Reshaping an antibody interface with a DUF6883 protein

The surface this antibody Fv covers on its target, a DUF6883 domain-containing protein from Planctomycetia, mixes oily and charged patches. A loop presents a leucine beside a tyrosine, several valines offer hydrophobic contact, and lysines and glutamates lie among them. All structures and binding effects here are computed predictions, with no experimental measurement behind them.

Target sequence: MPIPHSESAVVPAEKLTDYLLNLSHPVGGPKARWFQSHGFVVESAESLKECLLGIARTSDDFAEEMTLYGAKYVGRGELECPDGARPRIVTVWIVETGTLAPRFVTAYPDEVDS

Starting antibody: VH: QVQLQESGPGLVKPSETLSLTCTVSGFTGSPHEIHWVRQAPGKGLEWLGVILEDANINYNTPFTSRLTISVDTSKNQFSLKLSSVTAADTAVYYCAREKILGRTHWGQGTLVTVSS VL: EIVLTQSPDFQSVTPKEKVTITCRASQSISKNLHWYQQKPDQSPKLLIKHVSELLSGIPSRFSGSGSGTDFTLTINSLEAEDAATYYCQQFYQVPSTFGQGTKLEIK

Backbone model:
């Protein structure tokens, strides 16, 4: 299913610079290594933001899960990377209780076969 | 398969800090929410707080001044510290991993007794 | 905080009978409710998420229903292994809370 209000989706800049592309982040560090290995760098986090927003706006392959803080939307999409690769990733978005706009939570490579 | 194991001292003196570790194994890179729940002997379950997959932390309101939840990803360890304990904090402490679109896994729990 | 009140607190039941446990919330929690089973000296086990979503590996004799403030866990043909304490949990708002529990025993 598509994310409700996907055109209003937001990716906070600090979520990318301080977490998803931060090699030293205690939770995000391994994710940052993966994204940077495909050419996403902290200095140009805007390109990653545009890719993530693109997935949120165009994919209809999201699953909804109600949580303590609102509805999470977990969906797959292709990531067009600076190195030319197009790996599949999972993106997680939240519509917090009392809000309408989806906010980016995290993203990681698709674990097709665990 | 994800497995969780709580560890800690078992006995803590009043006014001291209770310190527990939850070690998570079988992690496959999916996001984790780690919840802490306790159960006083013969009583029901009490939710203490959660550390989310982006390291944001939320505490049950009565505990906000005494409770610290943290993570060390180099060791796949989640920690809980509860300061200024009293006998009312005697309980079995559980960590539980909630996987998005999946099941929740609980550790076996560890009894912490607060006694002089 | 949201209070969950279970009924009954305790029930002694004959095998093969239908058992119904209720959970009432102090305010609407939509379908933000889970059911857990806990056997003596064991950690809680998630049976049903989101009111009615039965997890794989859980026997089909378990079912859940409800929305808003009134929720029900049903065991259609009780088996001896179902003797346990059952808890509902709301995850509608912080802090998450549990019902006081319902203990089932076999006659």
């Amino acid at each position: 299913m598509p994310i409700p209000h996907s055109e209003s989706a937001v990716v906070p800049a600090e979520k990318l610079t301080d977490y998803l592309l931060n090699l030293s982040h205690p939770v995000g560090g391994p994710k940052a290594r993966w994204f940077q290995s495909h050419g996403f760098v902290v200095e140009s986090a805007e390109s990653l933001k545009e890719c993530l927003l693109g997935i949120a706006r165009t994919s209809d392959d999201f699953a909804e899960e109600m949580t303590l803080y609102g509805a999470k939307y977990v969906g797959r999409g292709e990531l067009e990377c600076p190195d030319g690769a197009r790996p599949r990733i999972v993106t997680v978005w939240i519509v917090e209780t009392g809000t309408l706009a989806p906010r980016f939570v995290t993203a990681y490579p698709d674990e097709v076969d665990s | 398969q994800v497995q969780l194991q709580e560890s800690g001292p078992g006995l803590v003196k009043p006014s001291e800090t209770l310190s527990l570790t939850c070690t998570v194994s079988g992690f496959t890179g999916s996001p984790h929410e780690i919840h802490w729940v306790r159960q006083a002997p013969g009583k029901g379950l009490e939710w203490l707080g959660v550390i989310l997959e982006d390291a944001n932390i939320n505490y049950n309101t009565p505990f906000t001044s005494r409770l610290t939840i943290s993570v060390d990803t180099s060791k796949n360890q989640f920690s809980l510290k509860l300061s200024s304990v009293t006998a009312a904090d005697t309980a079995v402490y559980y960590c539980a991993r909630e996987k998005i679109l999946g099941r929740t896994h609980w550790g076996q729990g560890t009894l912490v007794t607060v006694s002089s | 905080e949201i209070v969950l009140t279970q009924s009954p607190d305790f029930q002694s039941v004959t095998p093969k009978e239908k058992v119904t446990i209720t959970c009432r919330a102090s305010q609407s929690i939509s379908k933000n409710l889970h059911w857990y089973q806990q056997k003596p000296d064991q950690s809680p086990k998630l049976l049903i998420k989101h009111v009615s979503e039965l997890l794989s590996g859980i026997p089909s004799r378990f079912s859940g229903s409800g929305s808003g403030t009134d929720f029900t866990l049903t065991i259609n043909s009780l088996e001896a292994e179902d003797a346990a304490t059952y808890y509902c949990q709301q995850f509608y708002q912080v802090p998450s809370t549990f019902g006081q529990g319902t203990k089932l025993e076999i006659k």

Numbering is sequential along each chain, and antibody residues are marked VH or VL. At the start, VH Glu33 and VH Glu53 form salt bridges with target Lys72, and VH Asp54 pairs with target Lys15. VH Ile100 and VH Leu101 cover the area around target Val74, while CDR-L3 meets target Leu68 and Tyr69. Each trial is compared with the baseline, the best design so far.

The first trial combines VH Ser30→Asn/VL His50→Ile, and the predicted effect is negative. In CDR-H1 the serine hydrogen-bonds to target Glu111, while in CDR-L2 the histidine rests on target Glu65 and bonds to the backbone of Met66. The variant has no reliable modelled placement. Isoleucine cannot make a side-chain hydrogen bond, which may matter, but neither swap can be blamed separately. Both are dropped.

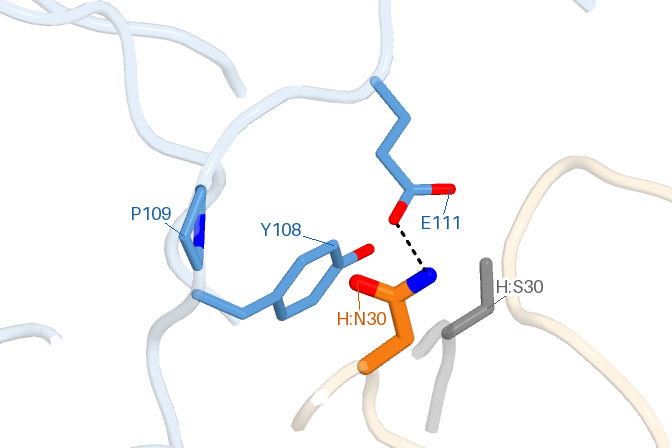
VH Ser30→Asn is shown with the old side chain in gray, the new one in orange, and target Tyr108, Pro109 and Glu111 in blue. These views use one predicted model apiece and draw its polar contacts as dashes; the text goes by what most predictions agree on, which may be fewer bonds.

For VL Tyr92→Asn, in CDR-L3, the predicted effect is neutral. Either residue only grazes target Leu68, so the aromatic ring seems to contribute little in this setting. The baseline keeps tyrosine.

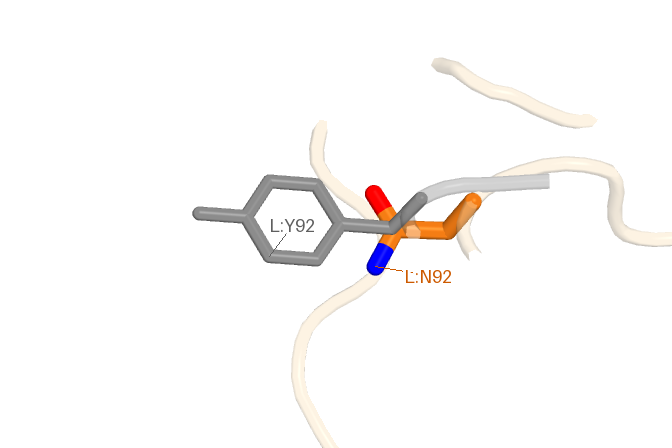
VL Tyr92→Asn is shown with no target residue near enough to draw.

In the same loop, VL Val94→Tyr has a negative predicted effect. Valine sits against target Leu68 and Tyr69, whereas the tyrosine variant cannot be positioned with confidence. A large ring may be too much for the space beside this target loop, and the swap is discarded.

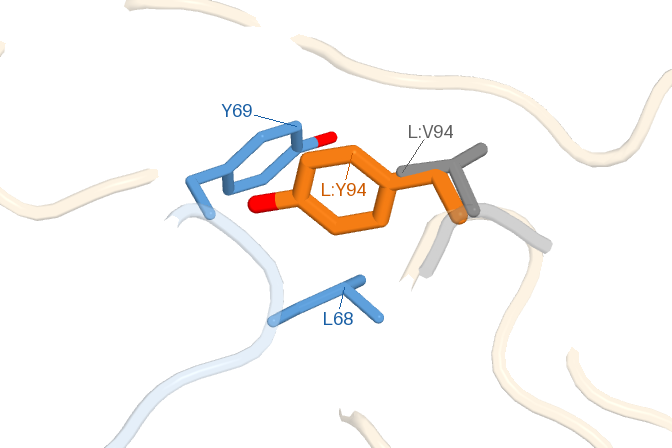
VL Val94→Tyr is laid onto the earlier design's pose beside target Leu68 and Tyr69.

With VH Ala55→Gly, in CDR-H2, the predicted effect is positive. Both residues make only glancing contact with target His25 and Val27. Elsewhere, VL His50 gains packing against target Met66, and VH Thr28 loses its hydrogen bond to target Glu111. These contacts offer no clear explanation, though glycine's backbone freedom may let the loop turn more easily. The swap enters the baseline.

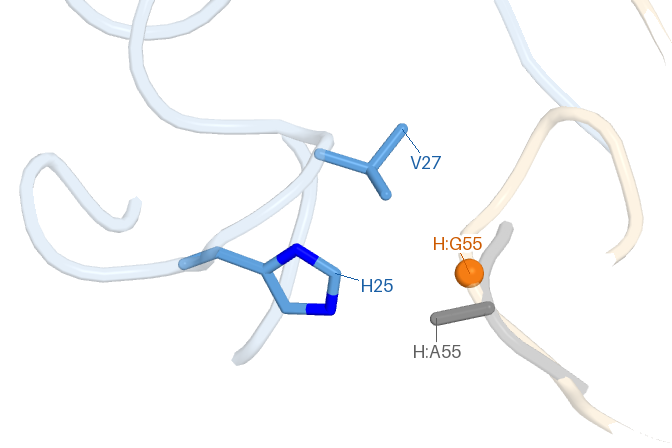
VH Ala55→Gly appears with target His25 and Val27.

The neighbouring swap VH Asp54→Met has a strongly negative predicted effect. Aspartate forms a salt bridge with target Lys15 while lying against Tyr19 and Val105, and with methionine no dependable binding arrangement emerges. A longer, uncharged side chain probably cannot replace a short acid beside the lysine, even with hydrophobic neighbours available. Aspartate stays.

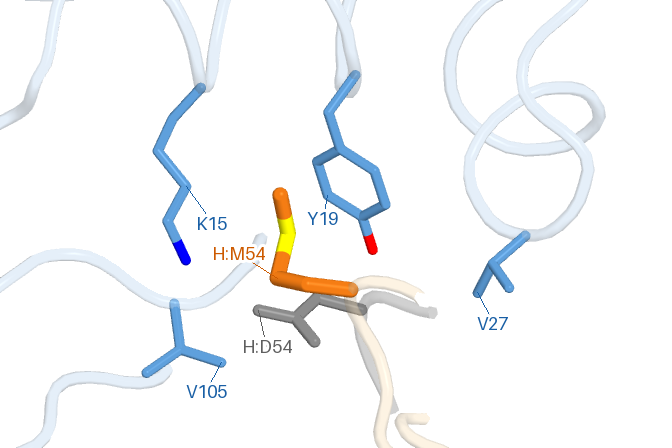
VH Asp54→Met is shown among target Lys15, Tyr19, Val27 and Val105.

Back in CDR-L3, the predicted effect of VL Val94→Pro is strongly positive. Proline keeps valine's contacts with target Leu68 and Tyr69. The framework residue VH Trp47 now reaches target Leu68 too, although VL His50 gives up its packing on target Met66. Proline is compact and restricts the backbone, so it may hold the loop in a shape that fits closely, without the bulk of tyrosine. It is carried forward.

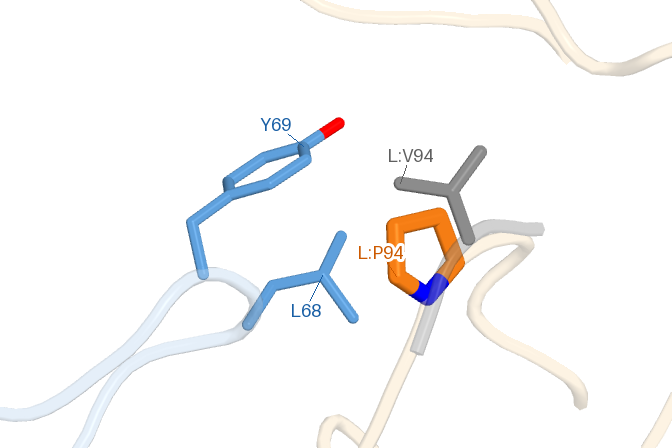
VL Val94→Pro is shown beside target Leu68 and Tyr69.

VH Asn58→Trp, in CDR-H2, gives a negative predicted effect. Asparagine both touches target Tyr69 and hydrogen-bonds to it, while tryptophan keeps only the packing. The lost bond or crowding by the large ring could be responsible, and this trial cannot separate them. The baseline is unchanged.

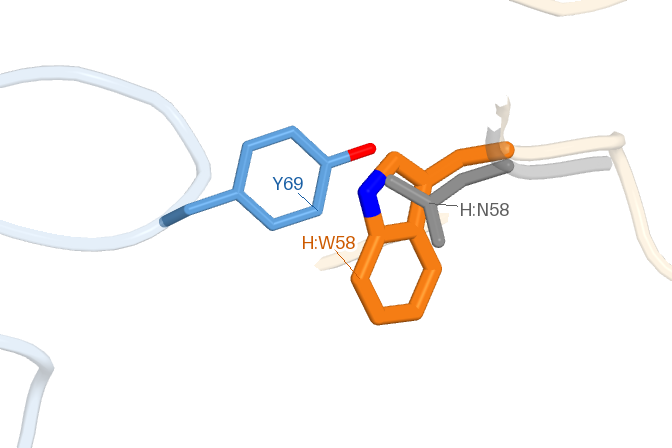
VH Asn58→Trp appears next to target Tyr69.

When VH Gly29→Leu is made in CDR-H1, the predicted effect is neutral. Glycine scarcely reaches target Glu111, whereas leucine lies against target Pro30, Lys31 and Pro109 and makes a backbone hydrogen bond to that lysine. VH Glu53 also gains a backbone bond to target Tyr19, but VH Asp54 loses contact with target Val105, and VH Thr73 with target Val27. Gains in one place may be offset in another, and the swap is not kept.

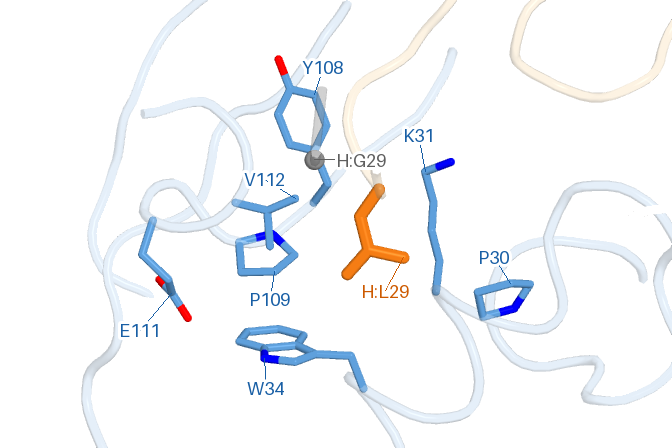
VH Gly29→Leu is shown with target residues including Pro30, Lys31, Pro109 and Glu111.

In CDR-H3, VH Leu101→Tyr has a negative predicted effect. Leucine nestles against target Ala63, Glu65 and Val74, with a backbone hydrogen bond to Glu65. Tyrosine retains only the Ala63 contact. Packing is also lost between VH Ile100 and target Lys72, and between VL His50 and target Glu65. The rigid ring appears to fit poorly and unsettle its neighbours, so leucine remains.

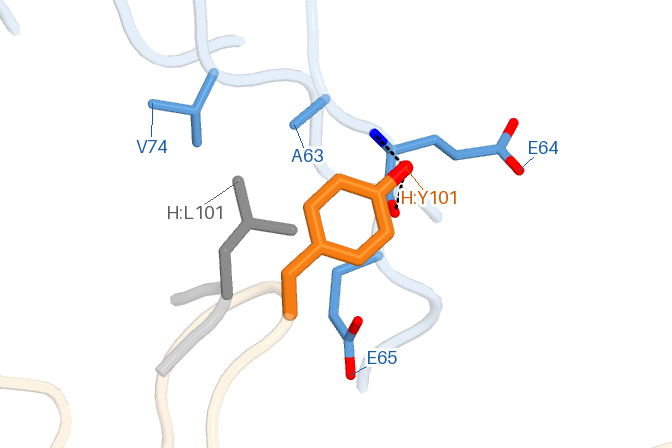
VH Leu101→Tyr is shown with target Ala63, Glu64, Glu65 and Val74.

For the pair VH Gly102→Arg/VL Ser96→Arg, the predicted effect is strongly negative. The CDR-H3 glycine lies at the fringe of target Glu65, and the CDR-L3 serine sits against target Leu68. The variant yields no trustworthy pose. Long, charged side chains may crowd sites that held small ones, but their separate effects are unknown. Neither is adopted.

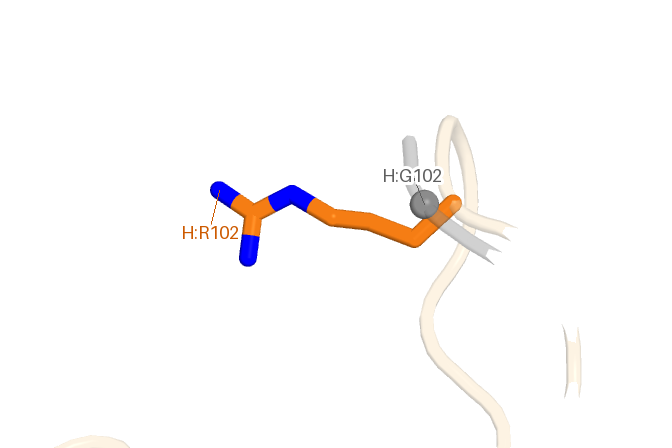
VH Gly102→Arg is laid onto the earlier design's pose, with no target residue close enough to draw.

VH Glu33→Gln, in CDR-H1, is neutral in its predicted effect. The salt bridge to target Lys72 fades to a marginal contact, and VH Asp54 loses its packing on target Val105. Meanwhile, a close approach of like charges between VH Glu98 and target Glu65 disappears. That relief may compensate, or VH Glu53 may be partner enough for the lysine. The baseline retains glutamate.

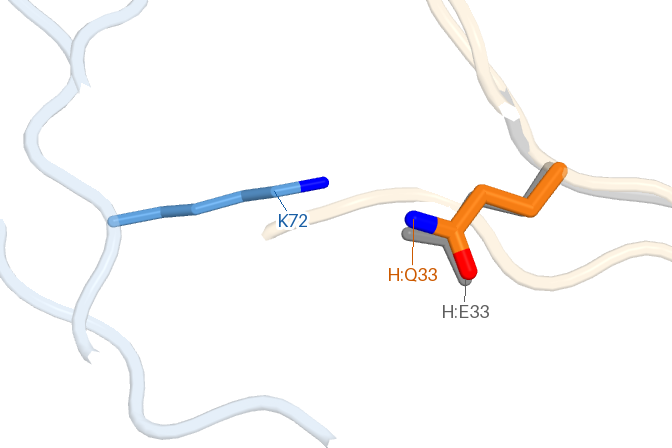
VH Glu33→Gln appears beside target Lys72.

The predicted effect of VL Gln93→Leu, in CDR-L3, is neutral. Neither side chain does more than brush target Leu68, so the added hydrophobic surface seems to find no partner. Glutamine stays.

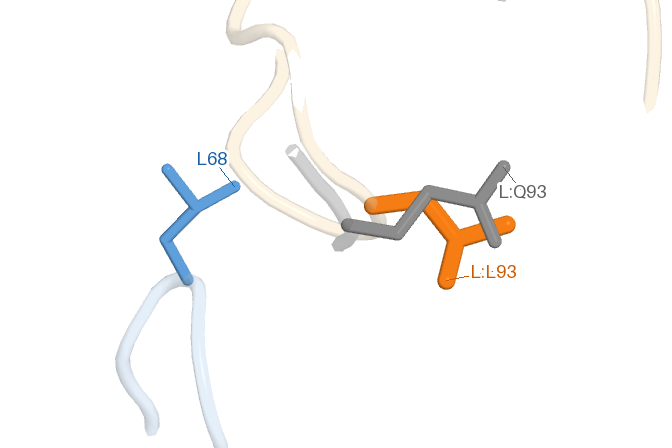
VL Gln93→Leu is shown near target Leu68.

With VH His32→Tyr, in CDR-H1, the predicted effect is positive. Neither residue has a consistent contact with the target, so the contacts do not explain the result. Tyrosine might support the loop from within the antibody. It joins the baseline.

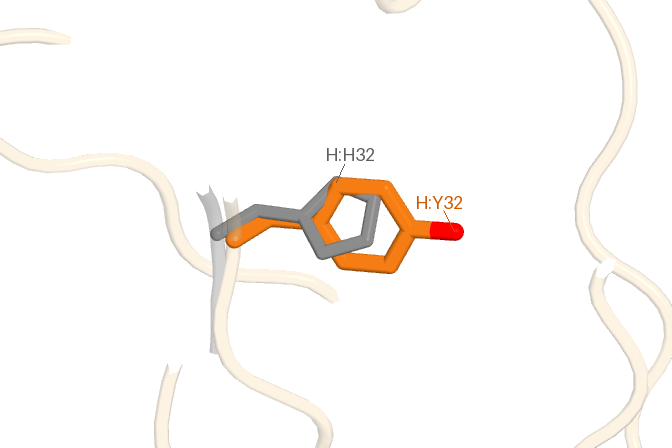
VH His32→Tyr is shown with no target residue within drawing distance.

At the adjacent position, VH Glu33→Arg produces a strongly negative predicted effect. Where glutamate pairs with target Lys72, arginine brings a like charge close to it and bridges to target Glu65 instead, and the antibody adopts a different pose. Since glutamine is tolerated, the likely trouble is the positive charge or extra length, more than the missing acid. The swap is dropped.

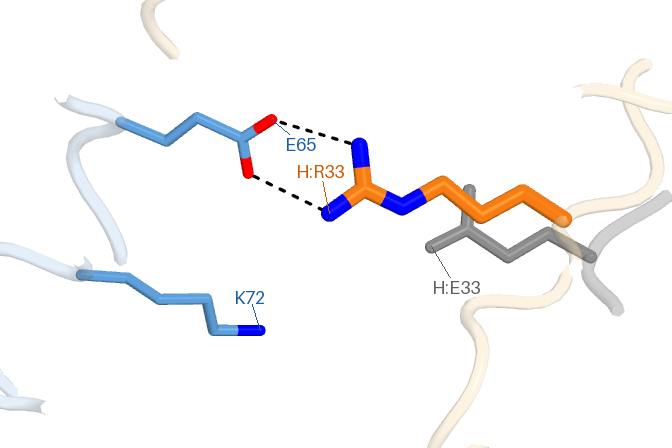
VH Glu33→Arg is shown with target Glu65 and Lys72, the old binder laid onto the new pose.

For VH Ser30→Arg, also in CDR-H1, the predicted effect is neutral. In the current baseline serine rests against target Tyr108, which arginine only skims. This contact appears dispensable, but the swap brings no advantage and serine is kept.

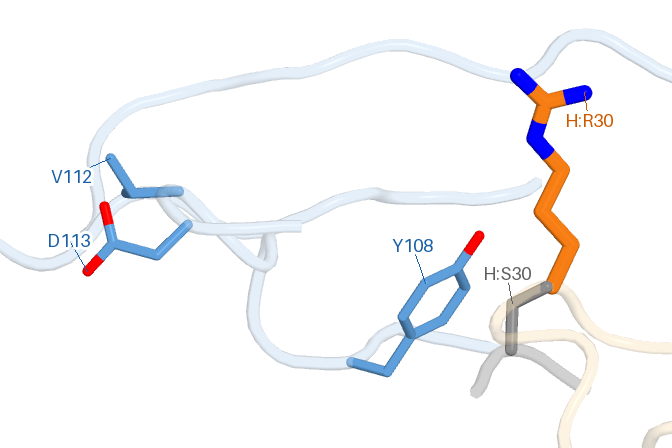
VH Ser30→Arg appears with target Tyr108, Val112 and Asp113.

Together, VH Asn58→Gly/VL Phe91→Ile have a positive predicted effect. Glycine in CDR-H2 gives up the hydrogen bond and most of the contact with target Tyr69. In CDR-L3, phenylalanine lies against target Met66, Thr67 and Leu68. Isoleucine keeps the latter two and restores a backbone-to-backbone hydrogen bond with Leu68 seen in the starting design. Neither swap can be credited alone, but the bond to Tyr69 looks inessential here, making bulk a plausible reason for the earlier tryptophan result. Both swaps pass into the baseline.

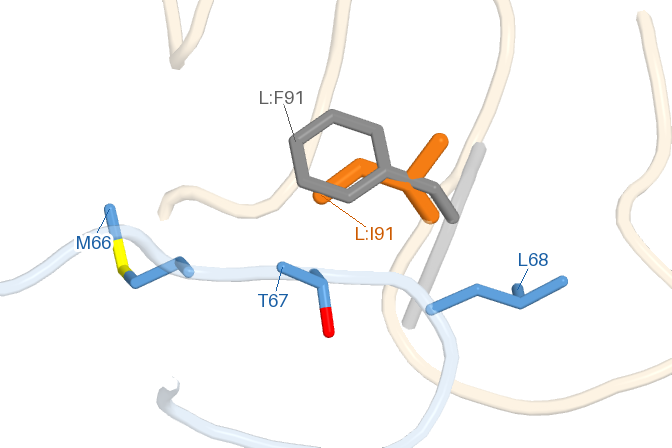
VL Phe91→Ile is shown beside target Met66, Thr67 and Leu68.

Near the base of CDR-L3, VL Gln90→Leu has a strongly negative predicted effect. Glutamine hardly meets target Leu68, yet the leucine variant cannot be placed reliably. Direct contacts do not account for this. A glutamine here often braces the loop through internal hydrogen bonds, which leucine could not supply. Glutamine is retained.

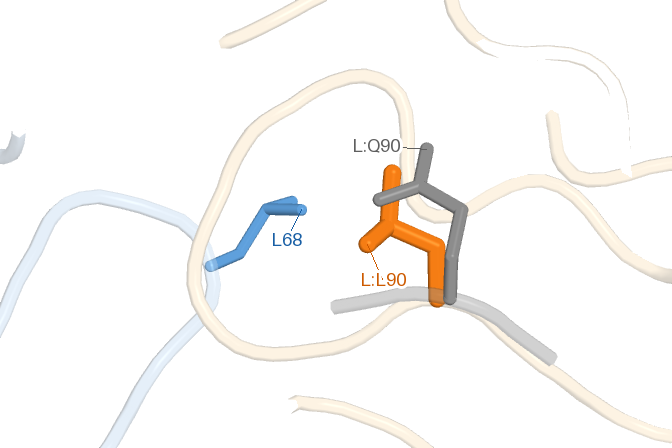
VL Gln90→Leu is laid onto the earlier design's pose near target Leu68.

In CDR-H1, the predicted effect of VH Pro31→Lys is neutral. Lysine preserves proline's contact with target Tyr108 and adds a salt bridge to target Glu111. VH Glu53 gains backbone hydrogen bonds to target Tyr19 and Lys31, while VH Thr73 loses contact with target Val27. The new polar interactions may do little more than replace those with water, and proline stays.

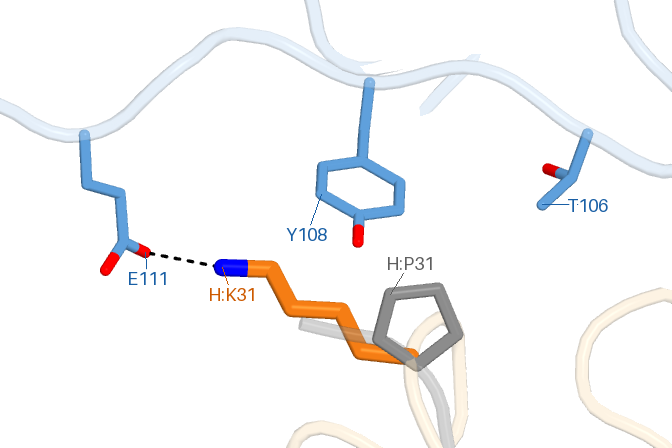
VH Pro31→Lys is shown with target Thr106, Tyr108 and Glu111.

The best design overall carries VH His32→Tyr/VH Ala55→Gly/VH Asn58→Gly/VL Phe91→Ile/VL Val94→Pro. Relative to the start, the combined predicted effect is strongly positive, and the interface is modelled with confidence.

Final antibody: VH: QVQLQESGPGLVKPSETLSLTCTVSGFTGSPYEIHWVRQAPGKGLEWLGVILEDGNIGYNTPFTSRLTISVDTSKNQFSLKLSSVTAADTAVYYCAREKILGRTHWGQGTLVTVSS VL: EIVLTQSPDFQSVTPKEKVTITCRASQSISKNLHWYQQKPDQSPKLLIKHVSELLSGIPSRFSGSGSGTDFTLTINSLEAEDAATYYCQQIYQPPSTFGQGTKLEIK

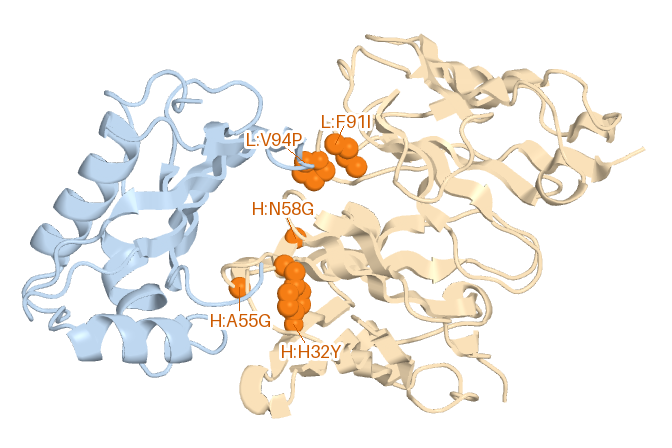
The whole final complex is shown with the target in pale blue, the binder in pale orange, and side chains that differ from the start as orange spheres.

Against this target, the predictions favor a close fit around target Leu68 and Tyr69, supplied by VL Ile91, VL Pro94 and VL Ser96 together with VH Trp47, VH Val50 and VH Leu52. They favor aliphatic side chains, VH Ile100 and VH Leu101, over target Val74, and a short acid at VH position 54 facing target Lys15. In the final model, VH Glu33 and VH Glu53 pair with target Lys72, though glutamine is tolerated at VH position 33, and VL Lys49 pairs with target Glu65. Residues with little direct contact also count: the predictions prefer VH Tyr32, VH Gly55 and VL Gln90, with VH Gly58 supported only in combination with VL Ile91.

The predictions disfavor large aromatic rings at VH positions 58 and 101 and VL position 94, methionine at VH position 54, arginine facing target Lys72, and the arginine pair at VH position 102 and VL position 96. Extra contacts from VH positions 29 and 31 bring no clear predicted gain, so what this surface appears to reward most is a snug fit with compatible charges.